# Side-chain swaps in a minibinder against PhnH

The target was the phosphonate C-P lyase system protein PhnH, from Burkholderiales.

Target sequence: MSPQHPSPLTTLGAGFADPVHGAQQVFRTLLDATSRPGKVWALPDHLGLQAPASRVDGQPWQPATAAALLTLLDAECRVHLVGELASADAASWLRFHTGAHLALAGQAQFCAVRATEATPALLASLSAGSEEAPQDSATLVIEVAAMDSTHALEDAALLHLNGPGIQRRQGLAVRGLSPAFWHARQQQQALYPQGVDLLLCCGHRVAALPRSTLLDLEF

Starting binder sequence: MKIIKFLKKKFGDKFDEEKYKKDLEAIANAKNMDEAVEALKKLYDDIGKDPALNEDKFAIAGIAKYFLYYILENSESYSELYEKIIKKR

Computed backbone of the complex, before any changes:
């Protein structure tokens, strides 16, 4: 199925124009983001993907959200979609392009949500892995309203970050997630080496907050 | 190495460990975050170019999660601050 040759029996948006090269380019960016938590990284231009529509408002998923899942999911993965991102179009799109299956939050390796719908209860419902298999934890992919690692943002949480990949302190301003969500993520730190890894997406940009990153909400 | 076991499980007999010896050594011998990141990028790129391994688009995309987890799991050993504050050995 190709976006250049749509058939009357399909409405699915395109994945990467070049699936191997697109995934390589996005992977390199996701790896940089994970290795340097809290820094904001731009995804490559010209990936060619057409993100699926949201459930009610019909707006496409943000490009970074779609690109990250196209890169990270395979047929052995289970994904949980929340609220507005949980459209029939998105389910079909992910199944076609990645082979991944939808699942309940507790059974998923990946979860996608808009920041306005990301609650402490959602975070608590995701797998934090086990002491024996911490790699079984979920990654929560969150569409945020704005983020900036170098400037303050109006009406945004200011995070002070430390941990692996951060030399001293890293600042990250994030708009769209509630104080309650940030407190829940901060409380999760007591579970280390278990925990849920966060991937923040905004437009074409990403920032990672792995479970190992210490989050301080004081300003 | 856990990464060798993962690749053999993922690709079976198609994964030629000797062909990837230098890539795997670069990962095993990485002394800091930058070296580990570049070694994983190189390995991912080399797998993507390998006709024996890249015939299934889902297979190439699917190893990315493991490589991200690999850097997460091993980044603790590269961080002096992390060892002093979070993890005690």
């Amino acid at each position: 199925m190709s976006p250049q040759h749509p058939s009357p029996l399909t409405t699915l948006g395109a994945g990467f124009a070049d699936p191997v090269h697109g995934a390589q380019q996005v992977f390199r960016t996701l790896l940089d983001a994970t290795s340097r938590p809290g820094k904001v990284w731009a995804l490559p231009d010209h990936l060619g993907l057409q993100a699926p529509a949201s459930r009610v408002d019909g707006q496409p998923w943000q490009p970074a959200t779609a690109a990250a899942l196209l890169t990270l999911l395979d047929a052995e993965c289970r994904v949980h979609l929340v609220g507005e991102l949980a459209s029939a179009d998105a389910a079909s799109w992910l199944r076609f392009h990645t082979g991944a299956h939808l699942a309940l939050a507790g059974q998923a390796q990946f979860c996608a949500v808009r920041a306005t719908e990301a609650t402490p209860a959602l975070l608590a419902s995701l797998s934090a892995g086990s002491e024996e298999a911490p790699q079984d934890s979920a990654t929560l992919v969150i569409e945020v309203a704005a983020m900036d690692s170098t400037h303050a943002l109006e009406d945004a949480a200011l995070l002070h970050l430390n941990g692996p990949g951060i030399q001293r302190r890293q600042g990250l301003a994030v708009r769209g997630l509630s104080p309650a969500f940030w407190h829940a993520r901060q409380q999760q730190q007591a579970l280390y080496p278990q925990g849920v890894d966060l991937l923040l997406c905004c437009g074409h940009r990403v920032a990672a907050l792995p479970r190992s990153t210490l989050l301080d909400l004081e300003f | 190495m856990k990464i060798i076991k993962f690749l053999k499980k993922k690709f079976g007999d198609k994964f030629d460990e000797e062909k990837y010896k230098k890539d795997l050594e670069a990962i095993a011998n990485a002394k800091n975050m930058d070296e580990a990141v570049e070694a994983l990028k190189k390995l991912y790129d080399d797998i993507g170019k390998d006709p024996a391994l890249n015939e299934d688009k889902f297979a190439i995309a699917g190893i990315a999660k493991y490589f991200l987890y690999y850097i997460l799991e091993n980044s603790e050993s590269y961080s002096e601050l992390y060892e002093k504050i979070i993890k005690k050995r």

Every structure here is a computed model of the target with its binder, and every outcome is a prediction from those models rather than a measurement.

## 1. Aspartate 45 to serine, alanine 64 to histidine, tyrosine 82 to valine

Relative to the starting binder, swapping aspartate 45 to serine, alanine 64 to histidine and tyrosine 82 to valine did not alter the predicted association. Ser45 gave up a salt bridge to target Arg28, and Val82 lost a hydrogen bond to target Tyr192. His64 stayed against target Phe27 and added a hydrogen bond to the backbone of Thr71. Gains and losses may have cancelled, and the starting design remained the parent sequence.

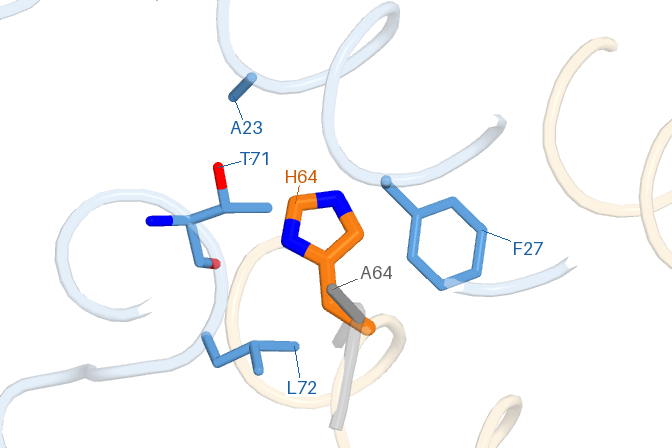
Alanine 64 to histidine, with the old side chain in gray, the new one in orange, and target Ala23, Phe27, Thr71 and Leu72 in blue. In every panel, a dashed line is a polar contact in that particular model; the discussion ignores those that don't recur across predictions.

## 2. Tyrosine 82 to glutamine

The tyrosine 82 to glutamine variant's modelled grip was no tighter or looser than before. The tyrosine, late in binder helix 4, had rested on target Pro164 and hydrogen-bonded to Tyr192, whereas glutamine found no lasting partner. Those contacts apparently contributed little, and the swap was not kept.

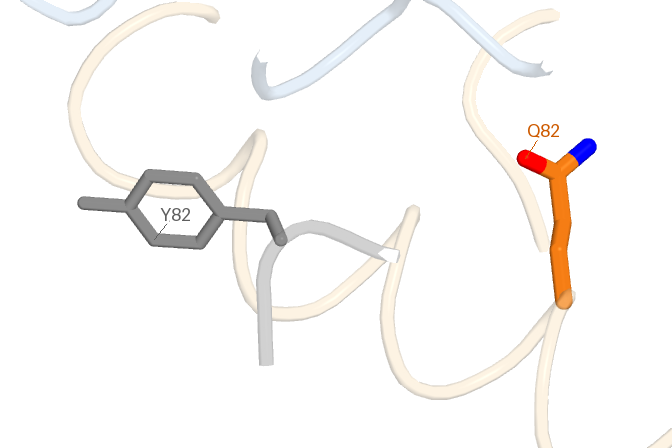
Tyrosine 82 to glutamine, with the old binder laid onto the new pose and no target residue near enough to draw.

## 3. Methionine 33 to tyrosine

Once methionine 33 to tyrosine was introduced, the predicted interaction weakened. In binder helix 3, methionine had lain against target Ser35 and Arg36. Tyrosine kept Ser35 but traded Arg36 for the target's Pro164 and Gly165. A flexible chain may follow this surface better than a rigid ring, and methionine stayed.

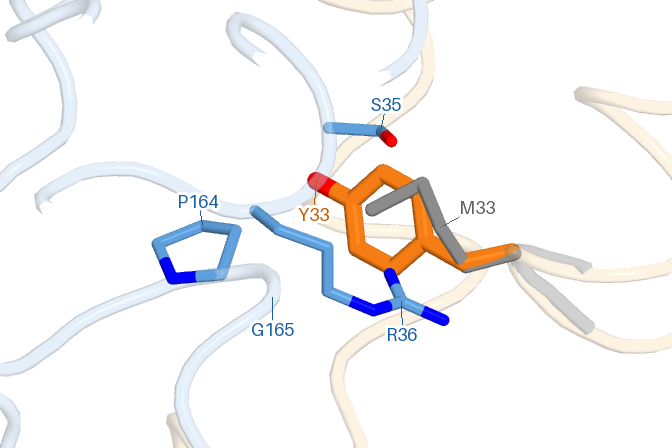
Methionine 33 to tyrosine, beside target Ser35, Arg36, Pro164 and Gly165.

## 4. Aspartate 56 to serine, isoleucine 63 to glycine, tyrosine 70 to leucine

The form carrying aspartate 56 to serine, isoleucine 63 to glycine and tyrosine 70 to leucine was predicted to perform far worse than the parent sequence. None of these positions touched the target consistently, before or after. Elsewhere, binder Leu68 left target Leu30 and Leu72, and binder Glu76 lost its hydrogen bond to target Tyr192, although binder Lys10 and Lys65 gained polar contacts. Glycine may have destabilized helix 4, but that swap was never isolated. All three were dropped.

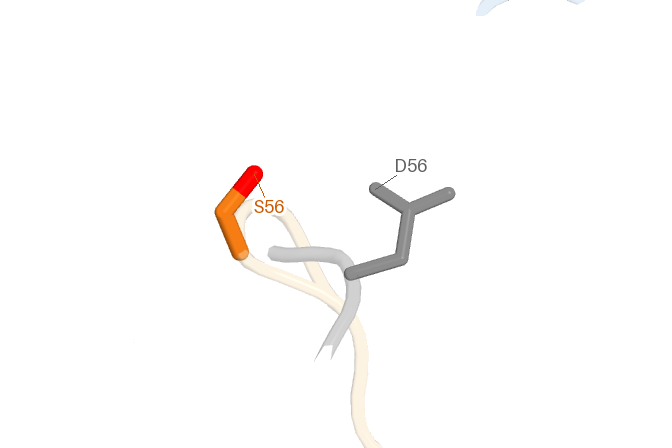
Aspartate 56 to serine, with no target residue close enough to show.

## 5. Valine 37 to tyrosine

With valine 37 to tyrosine in place, the target was engaged far worse in the model than by the parent sequence. Valine, in helix 3, had sat on target Leu31. Tyrosine also reached target Ser35, but binder Leu40 came off Leu31, and binder Leu68 exchanged target Leu30 for Thr34. The ring was probably too bulky for this closely fitted hydrophobic patch, and valine was retained.

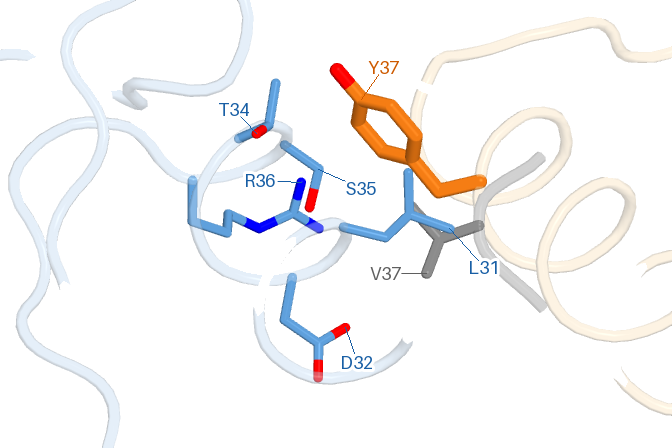
Valine 37 to tyrosine, with target Leu31, Asp32, Thr34, Ser35 and Arg36.

## 6. Leucine 72 to isoleucine

With leucine 72 to isoleucine, the binder was predicted to rank above the parent sequence. From helix 4, leucine had touched target Pro210, while isoleucine also reached Thr34 and Arg211. Branching closer to the backbone seemed to fit the same hydrophobic bulk more snugly among them.

Binder Tyr69 also settled against target Arg211, and binder Lys65 gained hydrogen bonds to target Thr139 and the Ser137 backbone. Those bonds had appeared in variant 4 too, so they were no guarantee of improvement. This variant became the parent sequence.

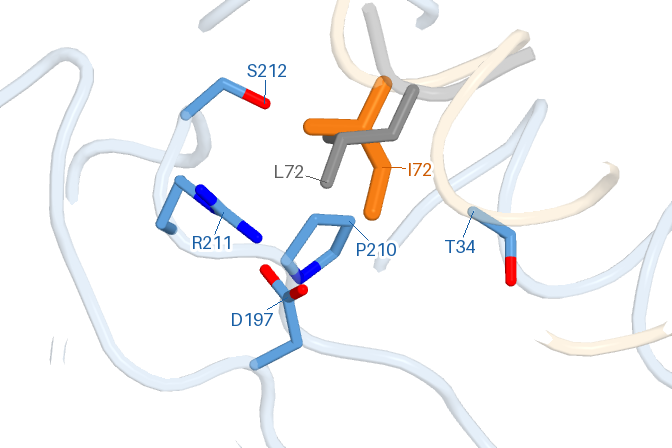
Leucine 72 to isoleucine, among target Thr34, Asp197, Pro210, Arg211 and Ser212.

## 7. Serine 79 to asparagine

Relative to the new parent sequence, serine 79 to asparagine left the computed association essentially unchanged. Serine, in helix 4, had touched target Pro164, while asparagine made no persistent contact. That contact looked dispensable, and the swap was set aside.

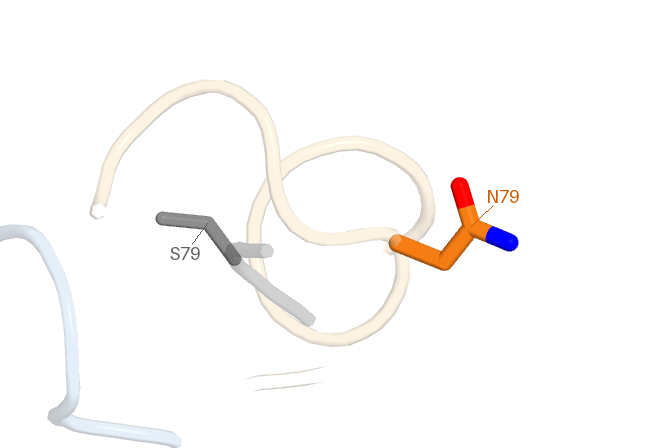
Serine 79 to asparagine, with the old binder superposed on the new pose and no target residue within drawing range.

## 8. Leucine 40 to threonine, asparagine 54 to aspartate, tyrosine 69 to asparagine

The variant with leucine 40 to threonine, asparagine 54 to aspartate and tyrosine 69 to asparagine had much the same predicted grip as before. Thr40 kept target Leu31 and added Phe27, while Asp54, in a binder loop, had no steady partner. Asn69 lost target Pro134, kept Gln135 and hydrogen-bonded to Arg211, which also formed a salt bridge with binder Glu73. Reduced hydrophobic bulk may have offset these polar gains. The parent sequence stood.

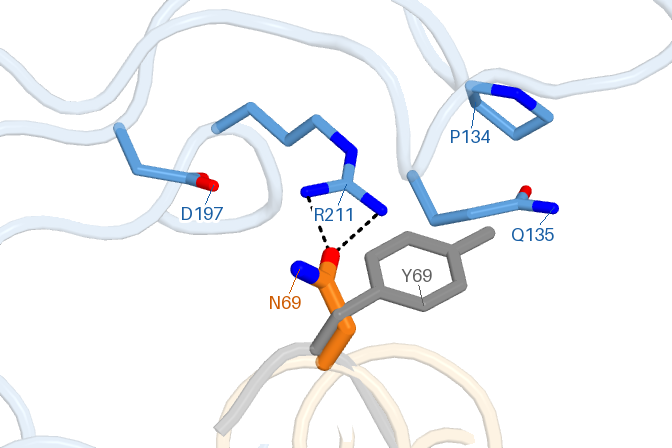
Tyrosine 69 to asparagine, with target Pro134, Gln135, Asp197 and Arg211.

## 9. Serine 79 to aspartate

Once serine 79 to aspartate was introduced, the modelled interaction persisted unaltered. Aspartate stayed on target Pro164 and added a hydrogen bond to the Gly165 backbone. The bond may only have repaid the cost of stripping water from a carboxylate, and serine stayed.

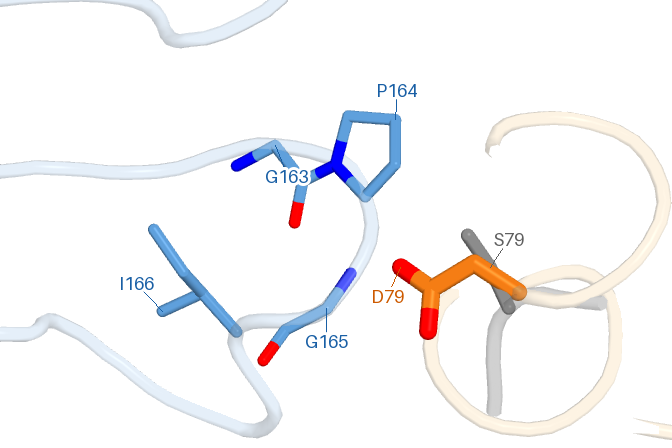
Serine 79 to aspartate, beside target Gly163, Pro164, Gly165 and Ile166.

## 10. Alanine 61 to glycine, phenylalanine 67 to leucine, tyrosine 69 to asparagine

The form combining alanine 61 to glycine, phenylalanine 67 to leucine and tyrosine 69 to asparagine was predicted to perform better than the parent sequence. All three lay in helix 4. Gly61, like alanine, only grazed the target around Thr71 to Asp74, and Leu67 took over the phenylalanine's contact with target Phe27. Asn69 again replaced ring packing on target Arg211 with a hydrogen bond, and binder Glu73 again paired with that arginine.

The smaller asparagine plausibly made room for this network. Yet variant 8 had the same network without benefit, so no single swap could take the credit. All three were carried into the parent sequence.

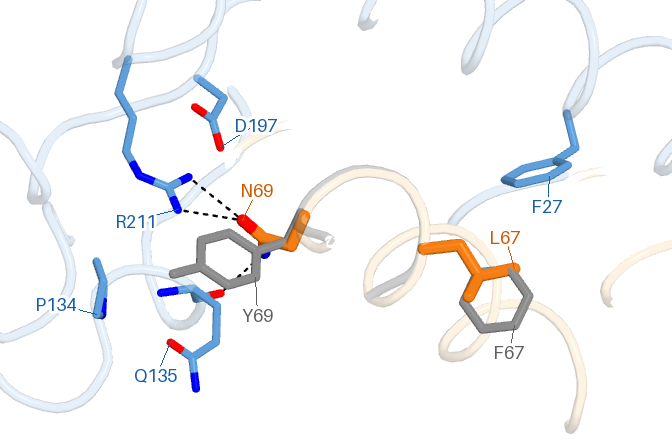
Tyrosine 69 to asparagine and phenylalanine 67 to leucine, with target Phe27, Pro134, Gln135, Asp197 and Arg211.

## 11. Lysine 41 to tyrosine

With lysine 41 to tyrosine in place, predicted engagement of the target matched that of the parent sequence. The helix 3 lysine had formed a salt bridge with target Asp32 while sitting near the like charge of Arg28. Tyrosine lay against target Gln24, Phe27 and Arg28, and that arginine switched partners from binder Asp45 to Glu38. Removing an attraction and a repulsion together may have evened out. Lysine was retained.

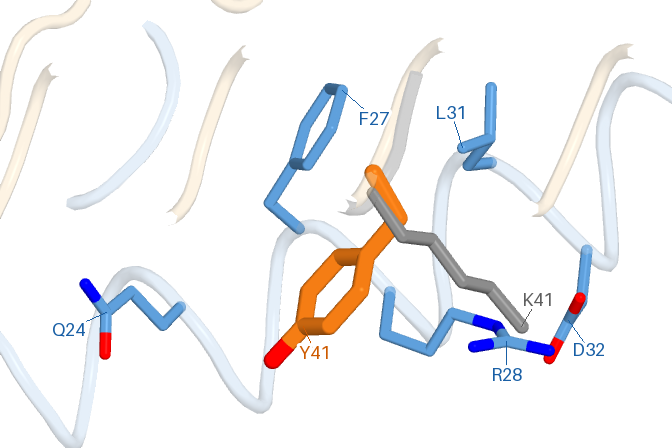
Lysine 41 to tyrosine, with target Gln24, Phe27, Arg28, Leu31 and Asp32.

## 12. Isoleucine 60 to valine

With isoleucine 60 to valine, the binder was expected to rank alongside the parent sequence. Isoleucine had only brushed target Asp74, and valine only brushed target Thr71, so the lost carbon probably mattered little. The swap was not adopted.

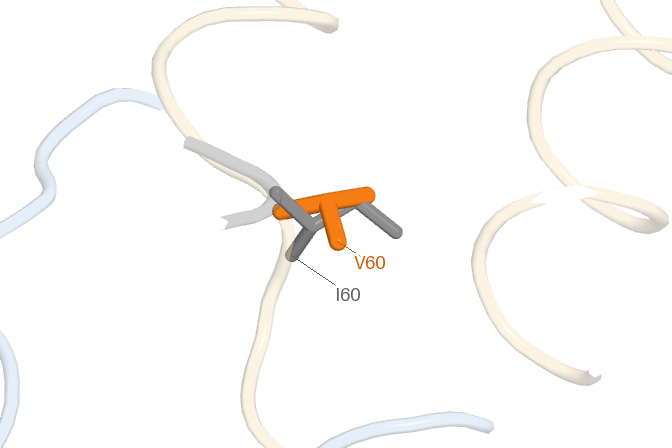
Isoleucine 60 to valine, with no target residue near enough to appear.

## 13. Lysine 41 to tyrosine, lysine 49 to asparagine, alanine 52 to isoleucine

Relative to the parent sequence, lysine 41 to tyrosine, lysine 49 to asparagine and alanine 52 to isoleucine did not shift the predicted association. Tyr41 rested on target Arg28 and Leu31, and replaced the salt bridge to Asp32 with a hydrogen bond. Asn49 hydrogen-bonded to target Gln24, where lysine had merely skimmed Val20, and Ile52 made no regular contact. These surface bonds seemingly offered no net gain, and nothing was carried forward.

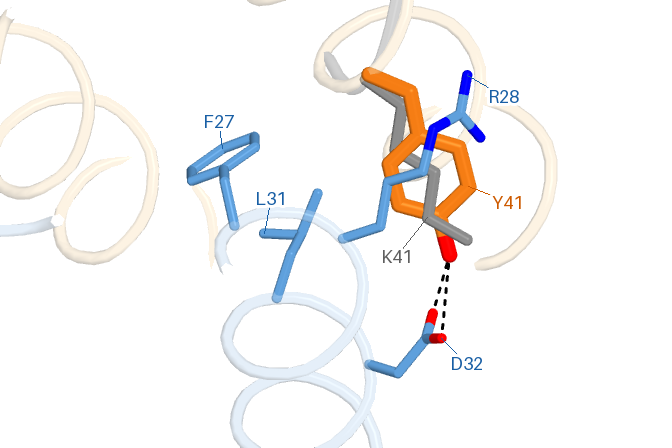
Lysine 41 to tyrosine, facing target Phe27, Arg28, Leu31 and Asp32.

## 14. Lysine 41 to tyrosine, alanine 59 to serine, isoleucine 60 to valine

The variant with lysine 41 to tyrosine, alanine 59 to serine and isoleucine 60 to valine had a computed grip neither tighter nor looser than before. Tyr41 lost target Asp32 but stayed on Arg28, which again exchanged binder Asp45 for Glu38, suggesting that either acid could serve. Binder positions 59 and 60 still scarcely reached target Asp74. The parent sequence was kept.

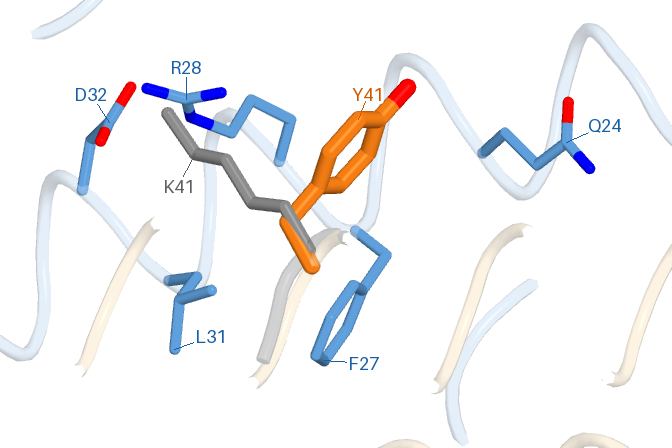
Lysine 41 to tyrosine, near target Gln24, Phe27, Arg28, Leu31 and Asp32.

## 15. Tyrosine 44 to histidine, serine 79 to alanine, arginine 89 to serine

Once tyrosine 44 to histidine, serine 79 to alanine and arginine 89 to serine were introduced, the predicted interaction held steady. His44, in helix 3, lost target Ala23 but kept Gln24 and Phe27, so a smaller ring seemed adequate. Ala79 gave up target Pro164 and the hydrogen bond that serine now made to the Gly165 backbone. Binder position 89 had no stable contact either way, and none of the swaps was kept.

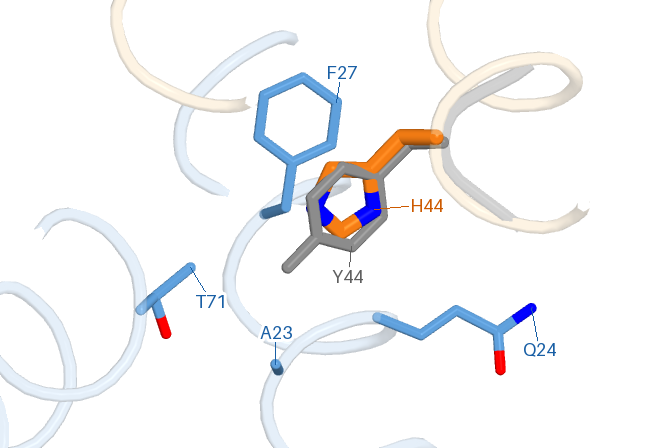
Tyrosine 44 to histidine, with target Ala23, Gln24, Phe27 and Thr71.

## 16. Alanine 59 to serine

The alanine 59 to serine form was predicted to perform on a par with the parent sequence. Both side chains made only glancing contact with target Asp74, so the hydroxyl apparently found nothing useful to do. Alanine stayed.

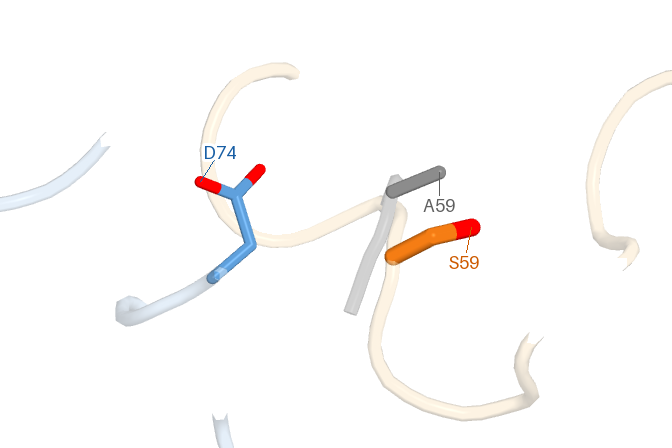
Alanine 59 to serine, near target Asp74.

## 17. Valine 37 to arginine, lysine 41 to serine, glutamate 76 to proline

With valine 37 to arginine, lysine 41 to serine and glutamate 76 to proline in place, modelled engagement was worse than with the parent sequence. Arg37 kept target Leu31 and took over the salt bridge to Asp32, but approached the positive charge of target Arg36. Ser41 hydrogen-bonded to target Arg28. Pro76 lost the glutamate's contacts with target Pro164 and Tyr192. Crowding, repulsion or a proline distorting helix 4 could each have contributed, and the variant was discarded.

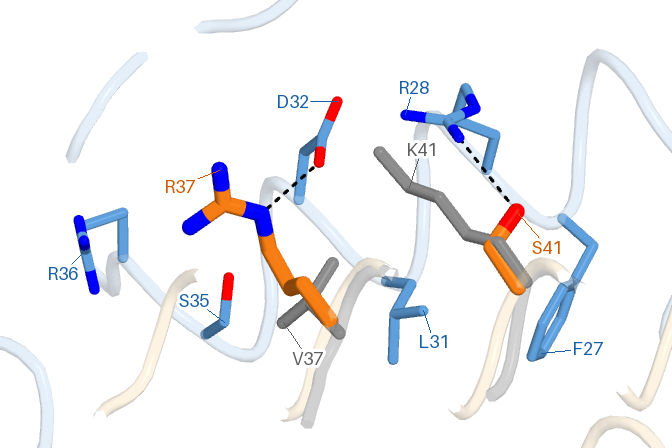
Valine 37 to arginine and lysine 41 to serine, with target Phe27, Arg28, Leu31, Asp32, Ser35 and Arg36.

## 18. Serine 79 to aspartate

With serine 79 to aspartate, the binder was predicted to rank level with the parent sequence. Unlike in variant 9, aspartate held neither target Pro164 nor the Gly165 backbone, both of which serine had engaged. The same outcome with and without these contacts suggested that they carried little weight, and serine remained.

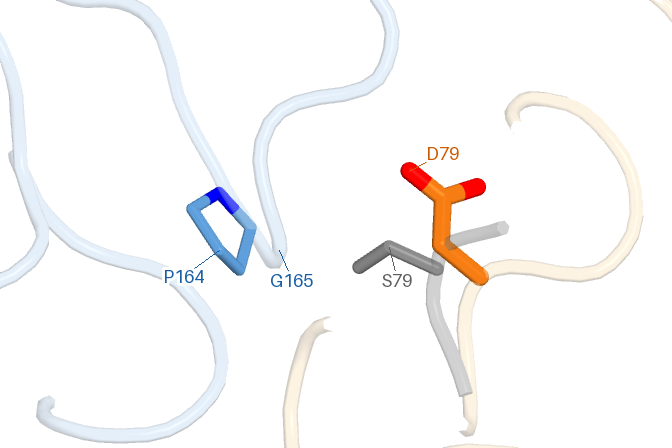
Serine 79 to aspartate, with target Pro164 and Gly165.

## The final design

The best design was variant 10, predicted to bind better than the start. It carried leucine 72 to isoleucine, alanine 61 to glycine, phenylalanine 67 to leucine and tyrosine 69 to asparagine.

Final binder sequence: MKIIKFLKKKFGDKFDEEKYKKDLEAIANAKNMDEAVEALKKLYDDIGKDPALNEDKFAIGGIAKYLLNYIIENSESYSELYEKIIKKR

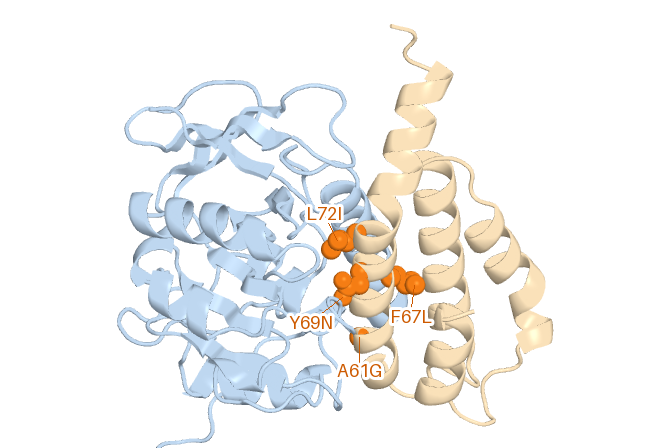
The whole final complex, with the target in pale blue, the binder in pale orange and the side chains that differ from the start as orange spheres.

## What PhnH wants from a binder

The predictions favored a close hydrophobic fit over target Phe27, Leu30, Leu31 and Thr34, supplied by binder Val37, Leu40 and Tyr44 in helix 3 and Ala64, Leu67, Leu68, Ile71 and Ile72 in helix 4. They preferred a compact side chain at binder position 37, flexible methionine at 33 and beta-branched isoleucine at 72, the only swap that helped on its own.

Around that core, the favored design met target Arg211 with binder Asn69 and Glu73, although this paid off only alongside Gly61 and Leu67. Binder Lys10, Asp34, Lys41 and Asp45 met opposite charges on the target. Binder positions 41, 59, 60, 79 and 82 tolerated swaps without predicted gain, and extra hydrogen bonds at the rim were a poor guide to outcome.

The predictions argued against tyrosine at binder position 33 and especially at 37. Less certainly, because the swaps came in groups, they also disfavored arginine at 37 and helix-breaking residues at 63 and 76.